Antibody replacements at a glutaredoxin interface

The target is glutaredoxin from Muldoonvirus: MIKVYGLPKRVENCYACKRTRQVLDALGVEYKYHEIYEMAGVISWKPGMRAVMQEARAVHGHSSVPLVYSGDTYVGGLRKLLEHLESLGYDTDI

The starting antibody Fv, with heavy (HC) and light (LC) chains each numbered sequentially: VH: EVQLVESGPSLVKPSQTLSLTCSVTGDWNTFGWDNWIRKFPGNKLEFMGYIFFPEITLYKPSLKSRISITRDTSKNQYFLQLNSVTAEDTATYYCARAGDLDDDRVQGMEYWGQGTSVTVSS VL: DIQMTQTTSSLSASLGDGITISCRASQDIEKYLNWYQQKPDGTVKLLIYYASKLASGVPSRFSGSGSGTDYSLTISNLEQEDIATYFCQQFTIDSVTFGGGTKLEIK

In silico complex, binder last:
């Protein structure tokens, strides 16, 4: 199960977040998209999401979105996800 | 303790670009809101814009066509660029940042620089 | 943009008095309202956030209240150090604006 942590879908200018979803959808890869912020009146962290992002920074040096895991295994951002998928036999040139 | 210091020119000619730097020291965090505010003669404050993790920006609508806020997290700095300045842009410029440790306080600008005075004049 | 109005531009009061400064938003801002103190030397300090929560290090004689479009800052037991201009500021997803400020003078 691929887990993707990223900006709310209404934030149209996060290319990497959008592209990640587009590639996973196109390849038929099952994933869950976790929005890290709630955008209702103000921007605030969704429950547990600040801790997820802080741990990724502390343990893996990951300070960006999207943040991708395969199960509990850290993958990285969009580029690393594409590399990971290609290692599993997917064609990510789509 | 978080400290913010504005730096840049004190005098800019009309039609040029004003470029300012905010340097952040102390307990800096990449997940904060990084704001630019200015104070006009007459002590009126104006929000200019912010940049928020990772690159979410919000600009005052009247400035949107000529403002740019960027940051370099490897240097703990963020930047203001204001194009095509006029005498009406003469102000004291502040950088300010919201705290990042308490969801209730994410909206308050808890840390402010001392301000830097900029005059736009020929 | 959401407009913030402080109809009183200046107040004069005596040491030890209490005062209330009002702030009105052009639409409901759901308590996303902060108060700042700007000292004569230009330094700015957060006093109140989320309408009523006291910022770190701020004396308890400062308090905030309000909801919807109407908000106020109350300062009790005025001290000389309270000479300043006080600004309200709203912070929503699409808009950040300051009020025009209320200058406090101690007579």
């Amino acid at each position: 199960m691929i887990k993707v942590y990223g900006l709310p879908k209404r934030v149209e200018n996060c290319y990497a977040c959008k592209r990640t979803r587009q590639v996973l959808d196109a390849l038929g890869v099952e994933y869950k998209y976790h929005e890290i912020y709630e955008m209702a009146g103000v921007i605030s962290w969704k429950p547990g999401m600040r801790a997820v992002m802080q741990e990724a920074r502390a343990v893996h040096g990951h300070s960006s979105v999207p943040l991708v895991y395969s199960g509990d295994t850290y993958v990285g951002g969009l580029r690393k996800l594409l590399e990971h998928l290609e290692s599993l036999g997917y064609d990510t040139d789509i | 303790e978080v400290q913010l210091v504005e730096s840049g020119p004190s005098l800019v000619k009309p039609s040029q670009t004003l470029s300012l730097t905010c340097s952040v020291t102390g307990d800096w965090n990449t997940f904060g809101w990084d704001n630019w505010i200015r104070k006009f003669p007459g002590n009126k404050l104006e929000f200019m814009g912010y940049i928020f993790f990772p690159e979410i920006t919000l600009y005052k609508p009247s400035l949107k066509s000529r403002i740019s806020i960027t940051r370099d997290t490897s240097k703990n700095q963020y930047f203001l660029q204001l194009n095509s300045v006029t005498a009406e842009d003469t102000a004291t410029y502040y950088c300010a940042r919201a705290g990042d440790l308490d969801d209730d306080r994410v909206q308050g600008m808890e840390y402010w620089g001392q301000g830097t005075s900029v005059t736009v004049s020929s | 943009d959401i407009q913030m109005t402080q109809t009183t531009s200046s107040l004069s009061a005596s040491l030890g008095d209490g005062i209330t400064i009002s702030c009105r938003a052009s639409q409901d801002i759901e308590k996303y309202l902060n108060w700042y103190q700007q000292k004569p030397d230009g330094t700015v300090k957060l006093l109140i956030y989320y309408a009523s929560k006291l910022a770190s290090g701020v004396p308890s004689r400062f308090s905030g209240s309000g909801s919807g479009t109407d908000y106020s800052l109350t300062i009790s037991n005025l001290e000389q150090e309270d000479i300043a201009t006080y600004f309200c500021q709203q912070f929503t997803i699409d808009s950040v604006t300051f009020g025009g400020g209320t200058k406090l003078e101690i007579k």

Every structure and binding effect described here is computed rather than measured.

1. Does the variant with HC Phe53 to Pro, Ile56 to Val and Val106 to Ser bind less well than the parent sequence, initially the starting antibody? Result: Yes, far less well, by prediction. No reliable pose emerges. Proline probably cannot fill the space Phe53 occupies against target Met53, Ser63, Ser64 and Val65, and valine offers target Leu7 and Tyr37 less surface.

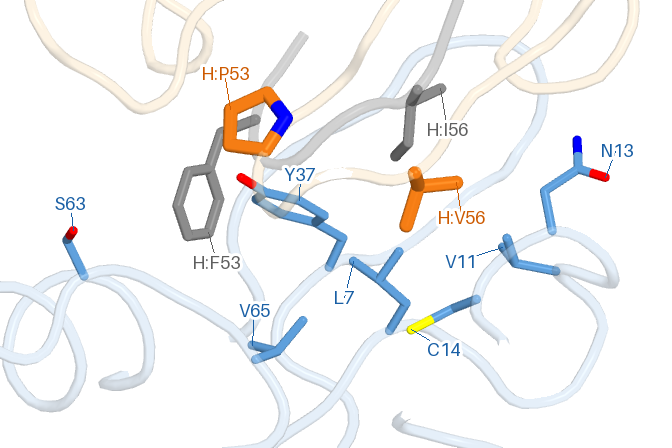
HC Phe53 to Pro and Ile56 to Val near target Leu7, Tyr37 and Val65, with old side chains gray, new ones orange and target residues blue. Only one of the repeated predictions is pictured each time, with dashes for its possible hydrogen bonds; the discussion ignores those that don't recur across predictions.

2. Would HC Phe53 to Pro and Asp100 to Phe, with LC Ile93 to Trp, disrupt binding? Result: Yes, severe disruption is predicted. The complex cannot be placed reliably. Ile93 originally lies along target Met39 to Val42 and Asp100 only grazes target Arg50, but Pro53, shared with trial 1, is the likelier cause.

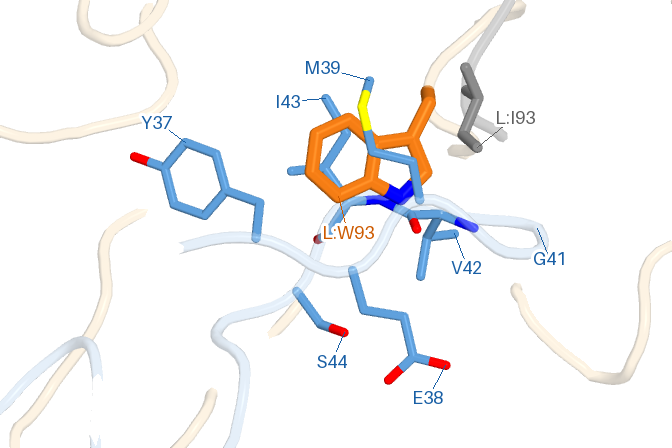
LC Ile93 to Trp, overlaid on the parent pose, near target Met39, Gly41 and Val42.

3. Is HC Phe31 to Asp with Asp100 to Phe an upgrade? Result: No, it is a predicted downgrade. Asp31 makes a salt bridge to target Arg50 but gives up packing against target Trp45, Met53, Gln54 and Arg57. Phe100 reaches target Ser44 and Trp45, while HC Phe53 slips off target Ser64 and Val65. The lost packing may outweigh the gains.

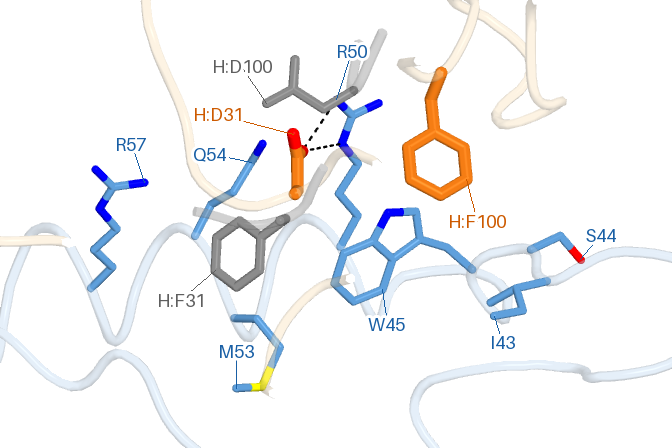
HC Phe31 to Asp and Asp100 to Phe near target Trp45, Arg50 and Met53.

4. Is HC Asp100 to Phe with LC Ile93 to Trp harmful or helpful? Result: Neither; the prediction is roughly neutral. Phe100 covers target Ile43 to Trp45, and Trp93 keeps the backbone hydrogen bond to target Gly41, though HC Phe53 loses target Val65. This is trial 2 without Pro53, which implicates proline in that loss.

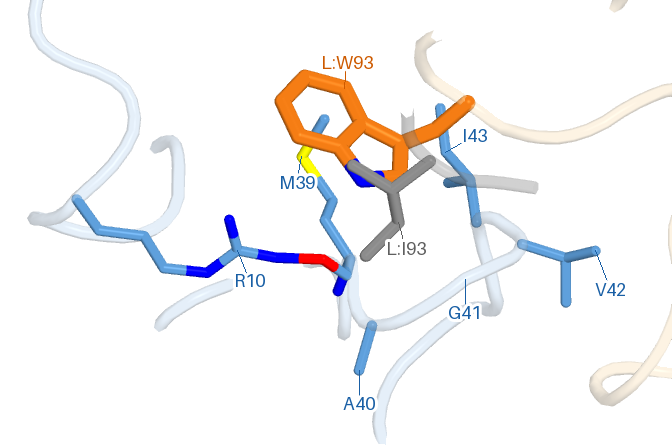
LC Ile93 to Trp near target Met39, Gly41 and Ile43.

5. Could HC Phe31 to Tyr and Asp103 to Pro, with LC Tyr32 to Arg and Asp94 to Asn, cost some grip? Result: No, the modelled grip stays about the same. Tyr31 retains most of the aromatic packing, trading target Arg57 for a hydrogen bond to the target Met53 backbone. Pro103 meets target Arg50, Arg32 adds target Gly41, and position 94 still makes no lasting contact.

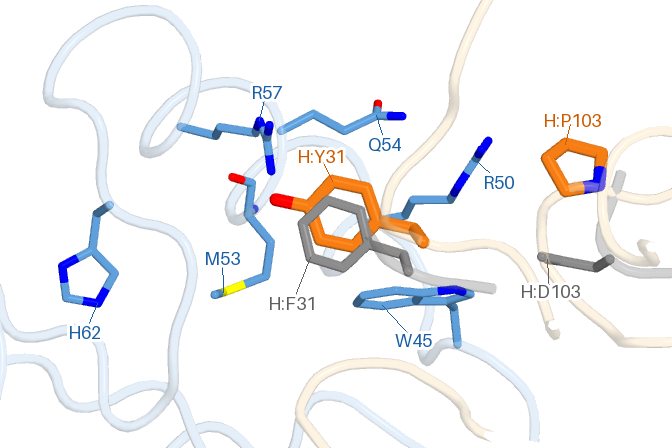
HC Phe31 to Tyr and Asp103 to Pro near target Trp45, Arg50 and Met53.

6. Could HC Phe52 to Ile, Asp100 to Tyr, Leu101 to Val and Asp102 to Gly boost affinity? Result: Yes, predicted binding improves, and this becomes the parent sequence. Ile52 preserves packing with target Tyr37 and Ile43. In CDR-H3, Tyr100 hydrogen-bonds to target Trp45 and rests against it and Arg50, while position 101 loses its backbone bond to Arg50 and Gly102 still only brushes it. Tyrosine's ring and hydroxyl plausibly help, though no replacement is isolated.

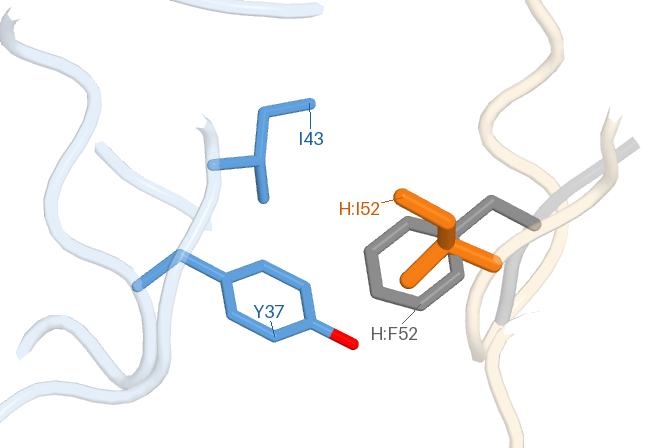
HC Phe52 to Ile beside target Tyr37 and Ile43.

7. Does the variant with HC Phe53 to Pro, Ala98 to Val and Tyr100 to Phe bind less well? Result: Yes, computed binding is far weaker. No dependable pose remains. Proline removes a central ring and constrains the CDR-H2 backbone, which bonds to target Tyr37 in the parent. Phe100 lacks the hydroxyl, and Ala98 has no regular target contact to lose.

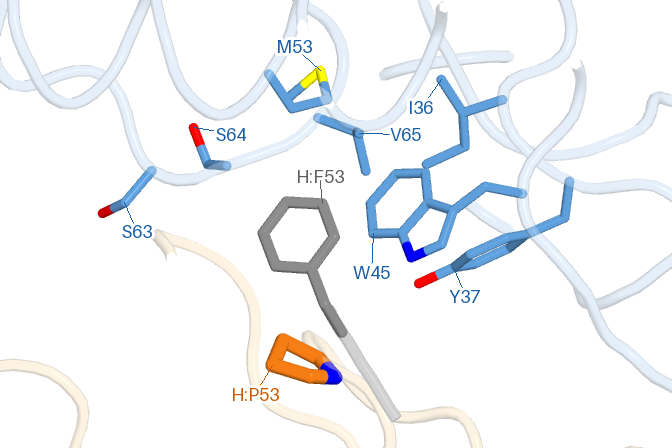
HC Phe53 to Pro, overlaid on the parent pose, near target Tyr37, Met53 and Val65.

8. Would HC Phe31 to Leu, Tyr100 to Trp and Asp103 to Tyr, with LC Tyr32 to Leu, disrupt binding? Result: Yes, binding is predicted to weaken. Leu31 no longer reaches target Arg57, and Trp100 keeps its packing but loses the hydrogen bond to target Trp45. Added packing by Tyr103 on target Arg50 and Leu32 on target Gly41 apparently does not compensate.

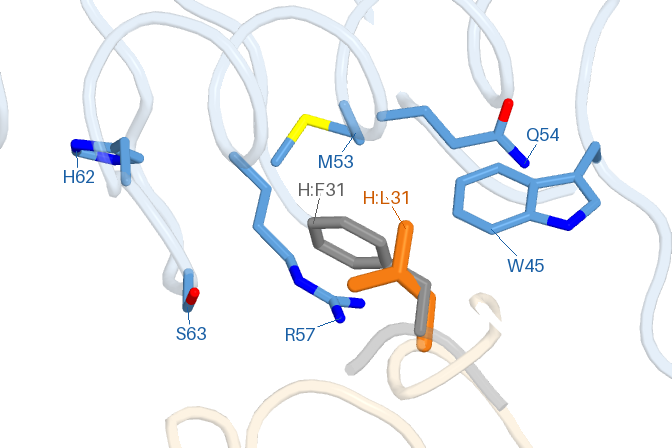
HC Phe31 to Leu near target Trp45, Met53, Gln54 and Arg57.

9. Is HC Trp28 to Tyr and Phe53 to His, with LC Tyr32 to Ser and Phe91 to Met, an upgrade? Result: No, it is a large predicted downgrade. The pose is uncertain. Four contacting rings change together: Trp28 at target Arg57, Tyr32 and Phe91 at target Val42, and Phe53, whose partly nonpolar site may suit histidine poorly.

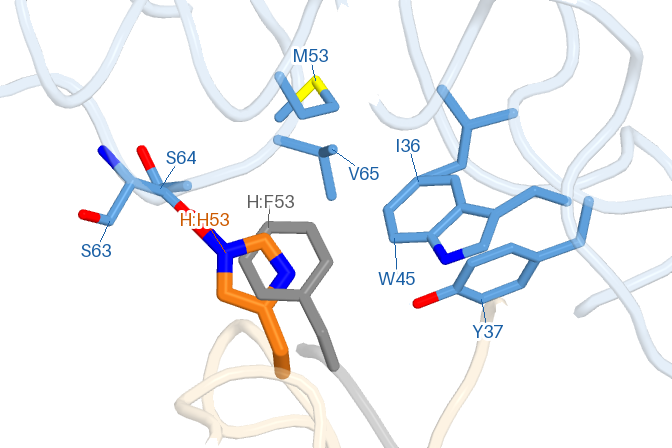
HC Phe53 to His near target Ile36, Met53 and Val65.

10. Are HC Pro54 to Asp, Asp104 to Gly and Val106 to Ser harmful or helpful? Result: Helpful, by prediction, and all three enter the parent sequence. The pose shifts. Asp54 swaps packing on target Leu7 and Val65 for a hydrogen bond to target Ser63. Gly104 pairs backbones with target Trp45, Ser106 gains a backbone bond to target Ser44, and HC Tyr50 bonds to target Asn13. Small side chains may let CDR-H3 approach this target strand more closely.

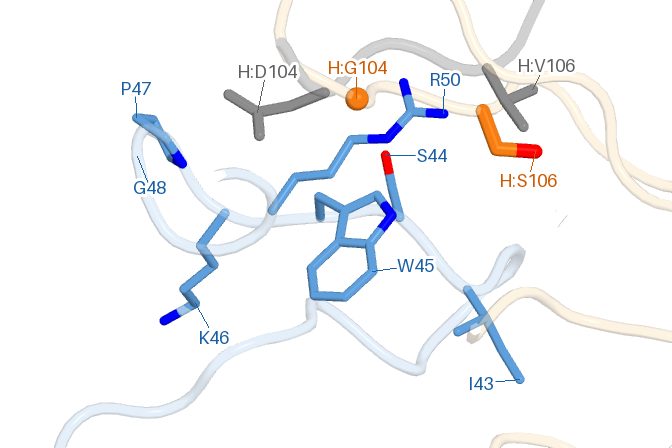
HC Asp104 to Gly and Val106 to Ser near target Ser44 and Trp45.

11. Could HC Asp54 to Pro, Thr57 to Ile and Leu58 to Phe cost some grip? Result: Yes, the modelled grip loosens. Pro54 recovers its old packing but forfeits the bond to target Ser63. Positions 57 and 58 lose touch with target Asn13, and HC Phe31 loses its backbone bond to target Tyr37. These polar links seem worth more than the restored packing.

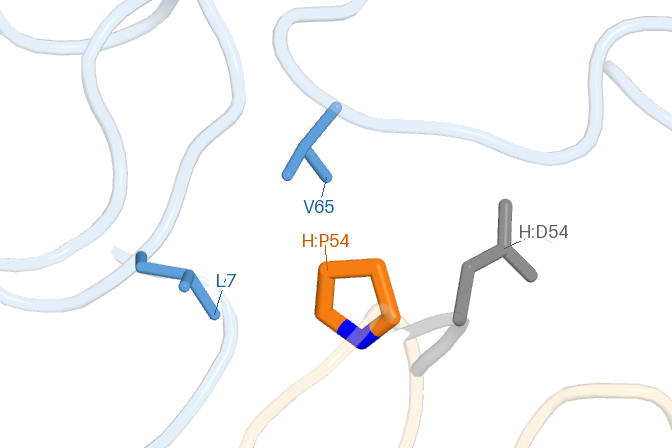
HC Asp54 to Pro near target Leu7 and Val65, with the parent overlaid on the new pose.

12. Could HC Tyr100 to Phe with LC Ile93 to Trp boost affinity? Result: No, predicted binding falls. Tyr100 bonds to the target Ile43 backbone and lies against target Trp45, whereas Phe100 holds neither. Trp93 reaches target Leu7, Tyr37, Met39 and Ile43, but the pose moves and HC Phe31 and Trp33 lose contacts. The missing hydroxyl is a plausible cause.

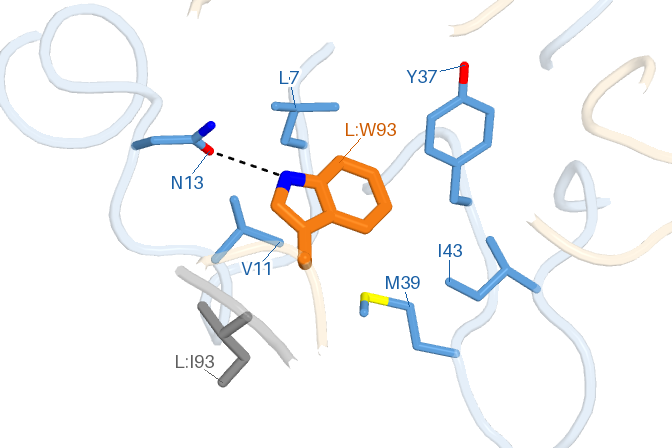
LC Ile93 to Trp near target Tyr37, Met39 and Ile43, with the parent overlaid on the new pose.

13. Does the variant with HC Phe31 to Asp and LC Ile93 to Trp bind less well? Result: No, it is predicted to bind better and becomes the parent sequence. Asp31 sheds some packing but forms a salt bridge with target Arg50 and, unlike in trial 3, contacts target Trp45 and bonds to Tyr37. Trp93 extends from target Arg10 and Val11 to Met39 and Ala40, while LC Glu30 pairs with Arg10. Both replacements appeared in earlier losses, so their value probably depends on the pose and neighboring residues.

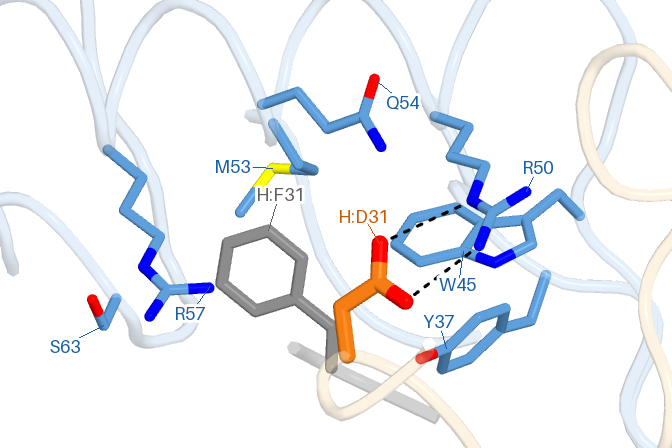
HC Phe31 to Asp near target Tyr37, Trp45 and Arg50.

14. Would HC Trp33 to Leu, Thr57 to Leu and Gly104 to Phe, with LC Tyr32 to Asp, disrupt binding? Result: Yes, predicted binding drops sharply. No trustworthy pose is found. The rings covering target Ala40 to Ile43 disappear, Thr57's backbone bond to target Asn13 is at risk, and Phe104 may crowd the backbone pairing with target Trp45.

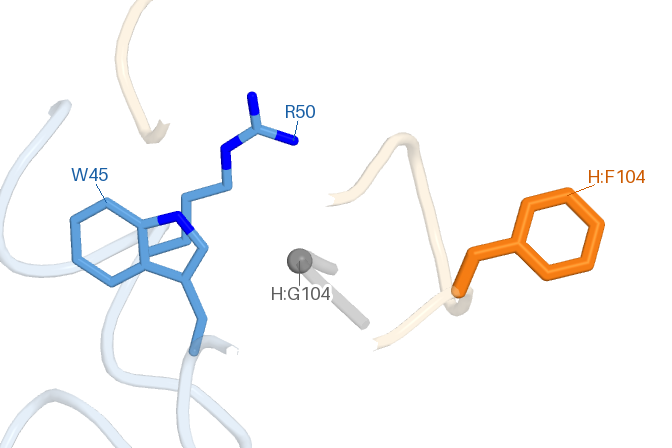
HC Gly104 to Phe, overlaid on the parent pose, near target Trp45 and Arg50.

15. Is HC Ile52 to Glu and Phe53 to Asp, with LC Tyr32 to Lys, an upgrade? Result: No, it is a steep computed downgrade. The binding mode is unresolved. Burying two carboxylates near target Leu7, Tyr37 and Val65 would probably be costly, and Lys32 removes the ring beside target Ala40 and Gly41.

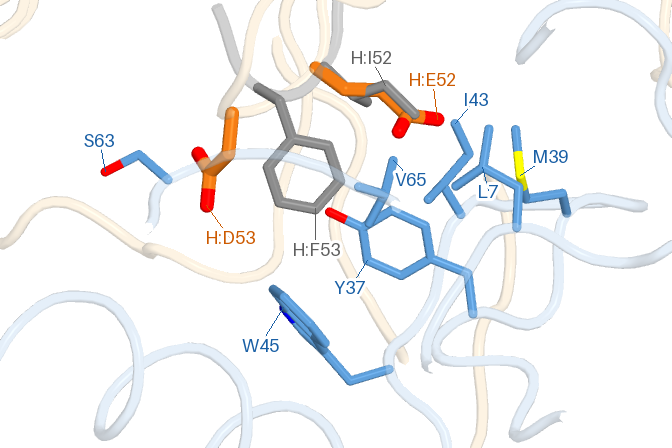
HC Ile52 to Glu and Phe53 to Asp, overlaid on the parent pose, near target Leu7, Tyr37 and Val65.

16. Is HC Phe53 to Pro with Ile56 to Val harmful or helpful? Result: Very harmful, by prediction. Pro53 only skims target Ser63, abandoning Ile36, Tyr37, Met53, Ser64 and Val65. Val56 keeps target Leu7 and Asn13 but loses Cys14, and CDR-H3 contacts with target Ser44 also fall away. The phenylalanine likely anchors the wider interface.

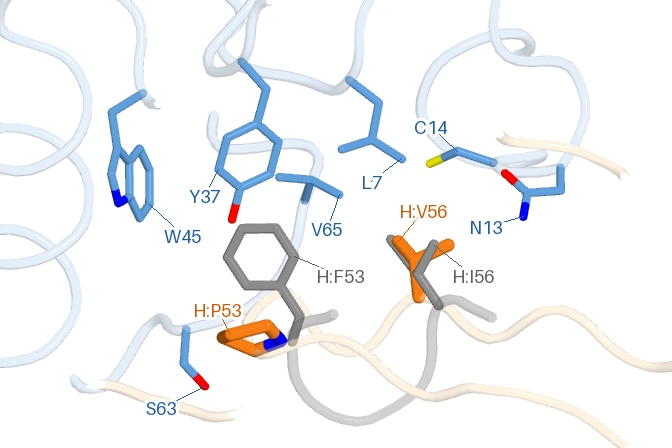
HC Phe53 to Pro and Ile56 to Val near target Cys14, Tyr37 and Val65.

17. Could HC Gly104 to Asn and Ser106 to Glu, with LC Glu30 to Leu, cost some grip? Result: Yes, the predicted grip loosens greatly. The pose shifts, the larger CDR-H3 residues lose the backbone bonds to target Ser44 and Trp45, and Leu30 cannot form the salt bridge to target Arg10. Both crowding and lost charge may contribute.

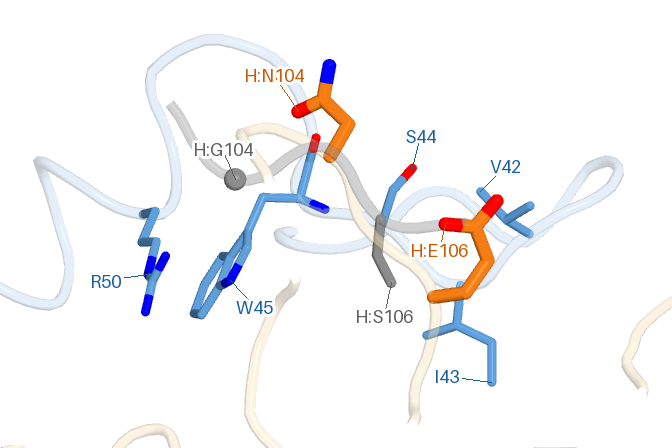
HC Gly104 to Asn and Ser106 to Glu near target Val42, Ser44 and Trp45.

The best design comes from trial 13, with a confidently modelled interface and far better predicted binding than the start: VH: EVQLVESGPSLVKPSQTLSLTCSVTGDWNTDGWDNWIRKFPGNKLEFMGYIIFDEITLYKPSLKSRISITRDTSKNQYFLQLNSVTAEDTATYYCARAGYVGDGRSQGMEYWGQGTSVTVSS VL: DIQMTQTTSSLSASLGDGITISCRASQDIEKYLNWYQQKPDGTVKLLIYYASKLASGVPSRFSGSGSGTDYSLTISNLEQEDIATYFCQQFTWDSVTFGGGTKLEIK

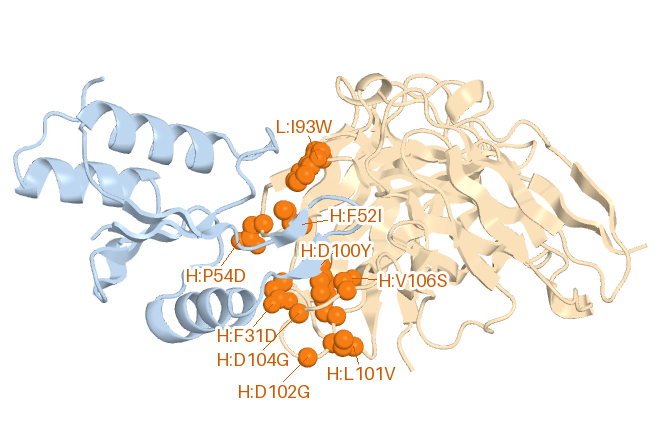
The final complex, with the target pale blue, the binder pale orange and side chains differing from the start as orange spheres.

The predictions favor a nonpolar CDR-H2 anchor: HC Phe53 against target Ile36, Tyr37, Met53 and Val65, flanked by HC Ile52 and Ile56 at target Leu7. They favor aromatic cover of target Met39 to Ile43 from HC Trp33 and LC Tyr32, Phe91 and Trp93. Along target Ile43 to Trp45, they prefer a hydroxyl-bearing ring at HC 100 and small residues at HC 104 and 106 that permit backbone hydrogen bonds. Polar links complete the final pose: HC Tyr50 and Thr57 to target Asn13, HC Asp31 to target Arg50, HC Arg105 to target Glu38, and LC Glu30 to target Arg10.

The predictions argue against proline or polar residues at HC 53, charge at HC 52, enlarging HC 104 and 106, and removing several contacting rings at once. Every trial combines replacements, so these single-position preferences remain inferences.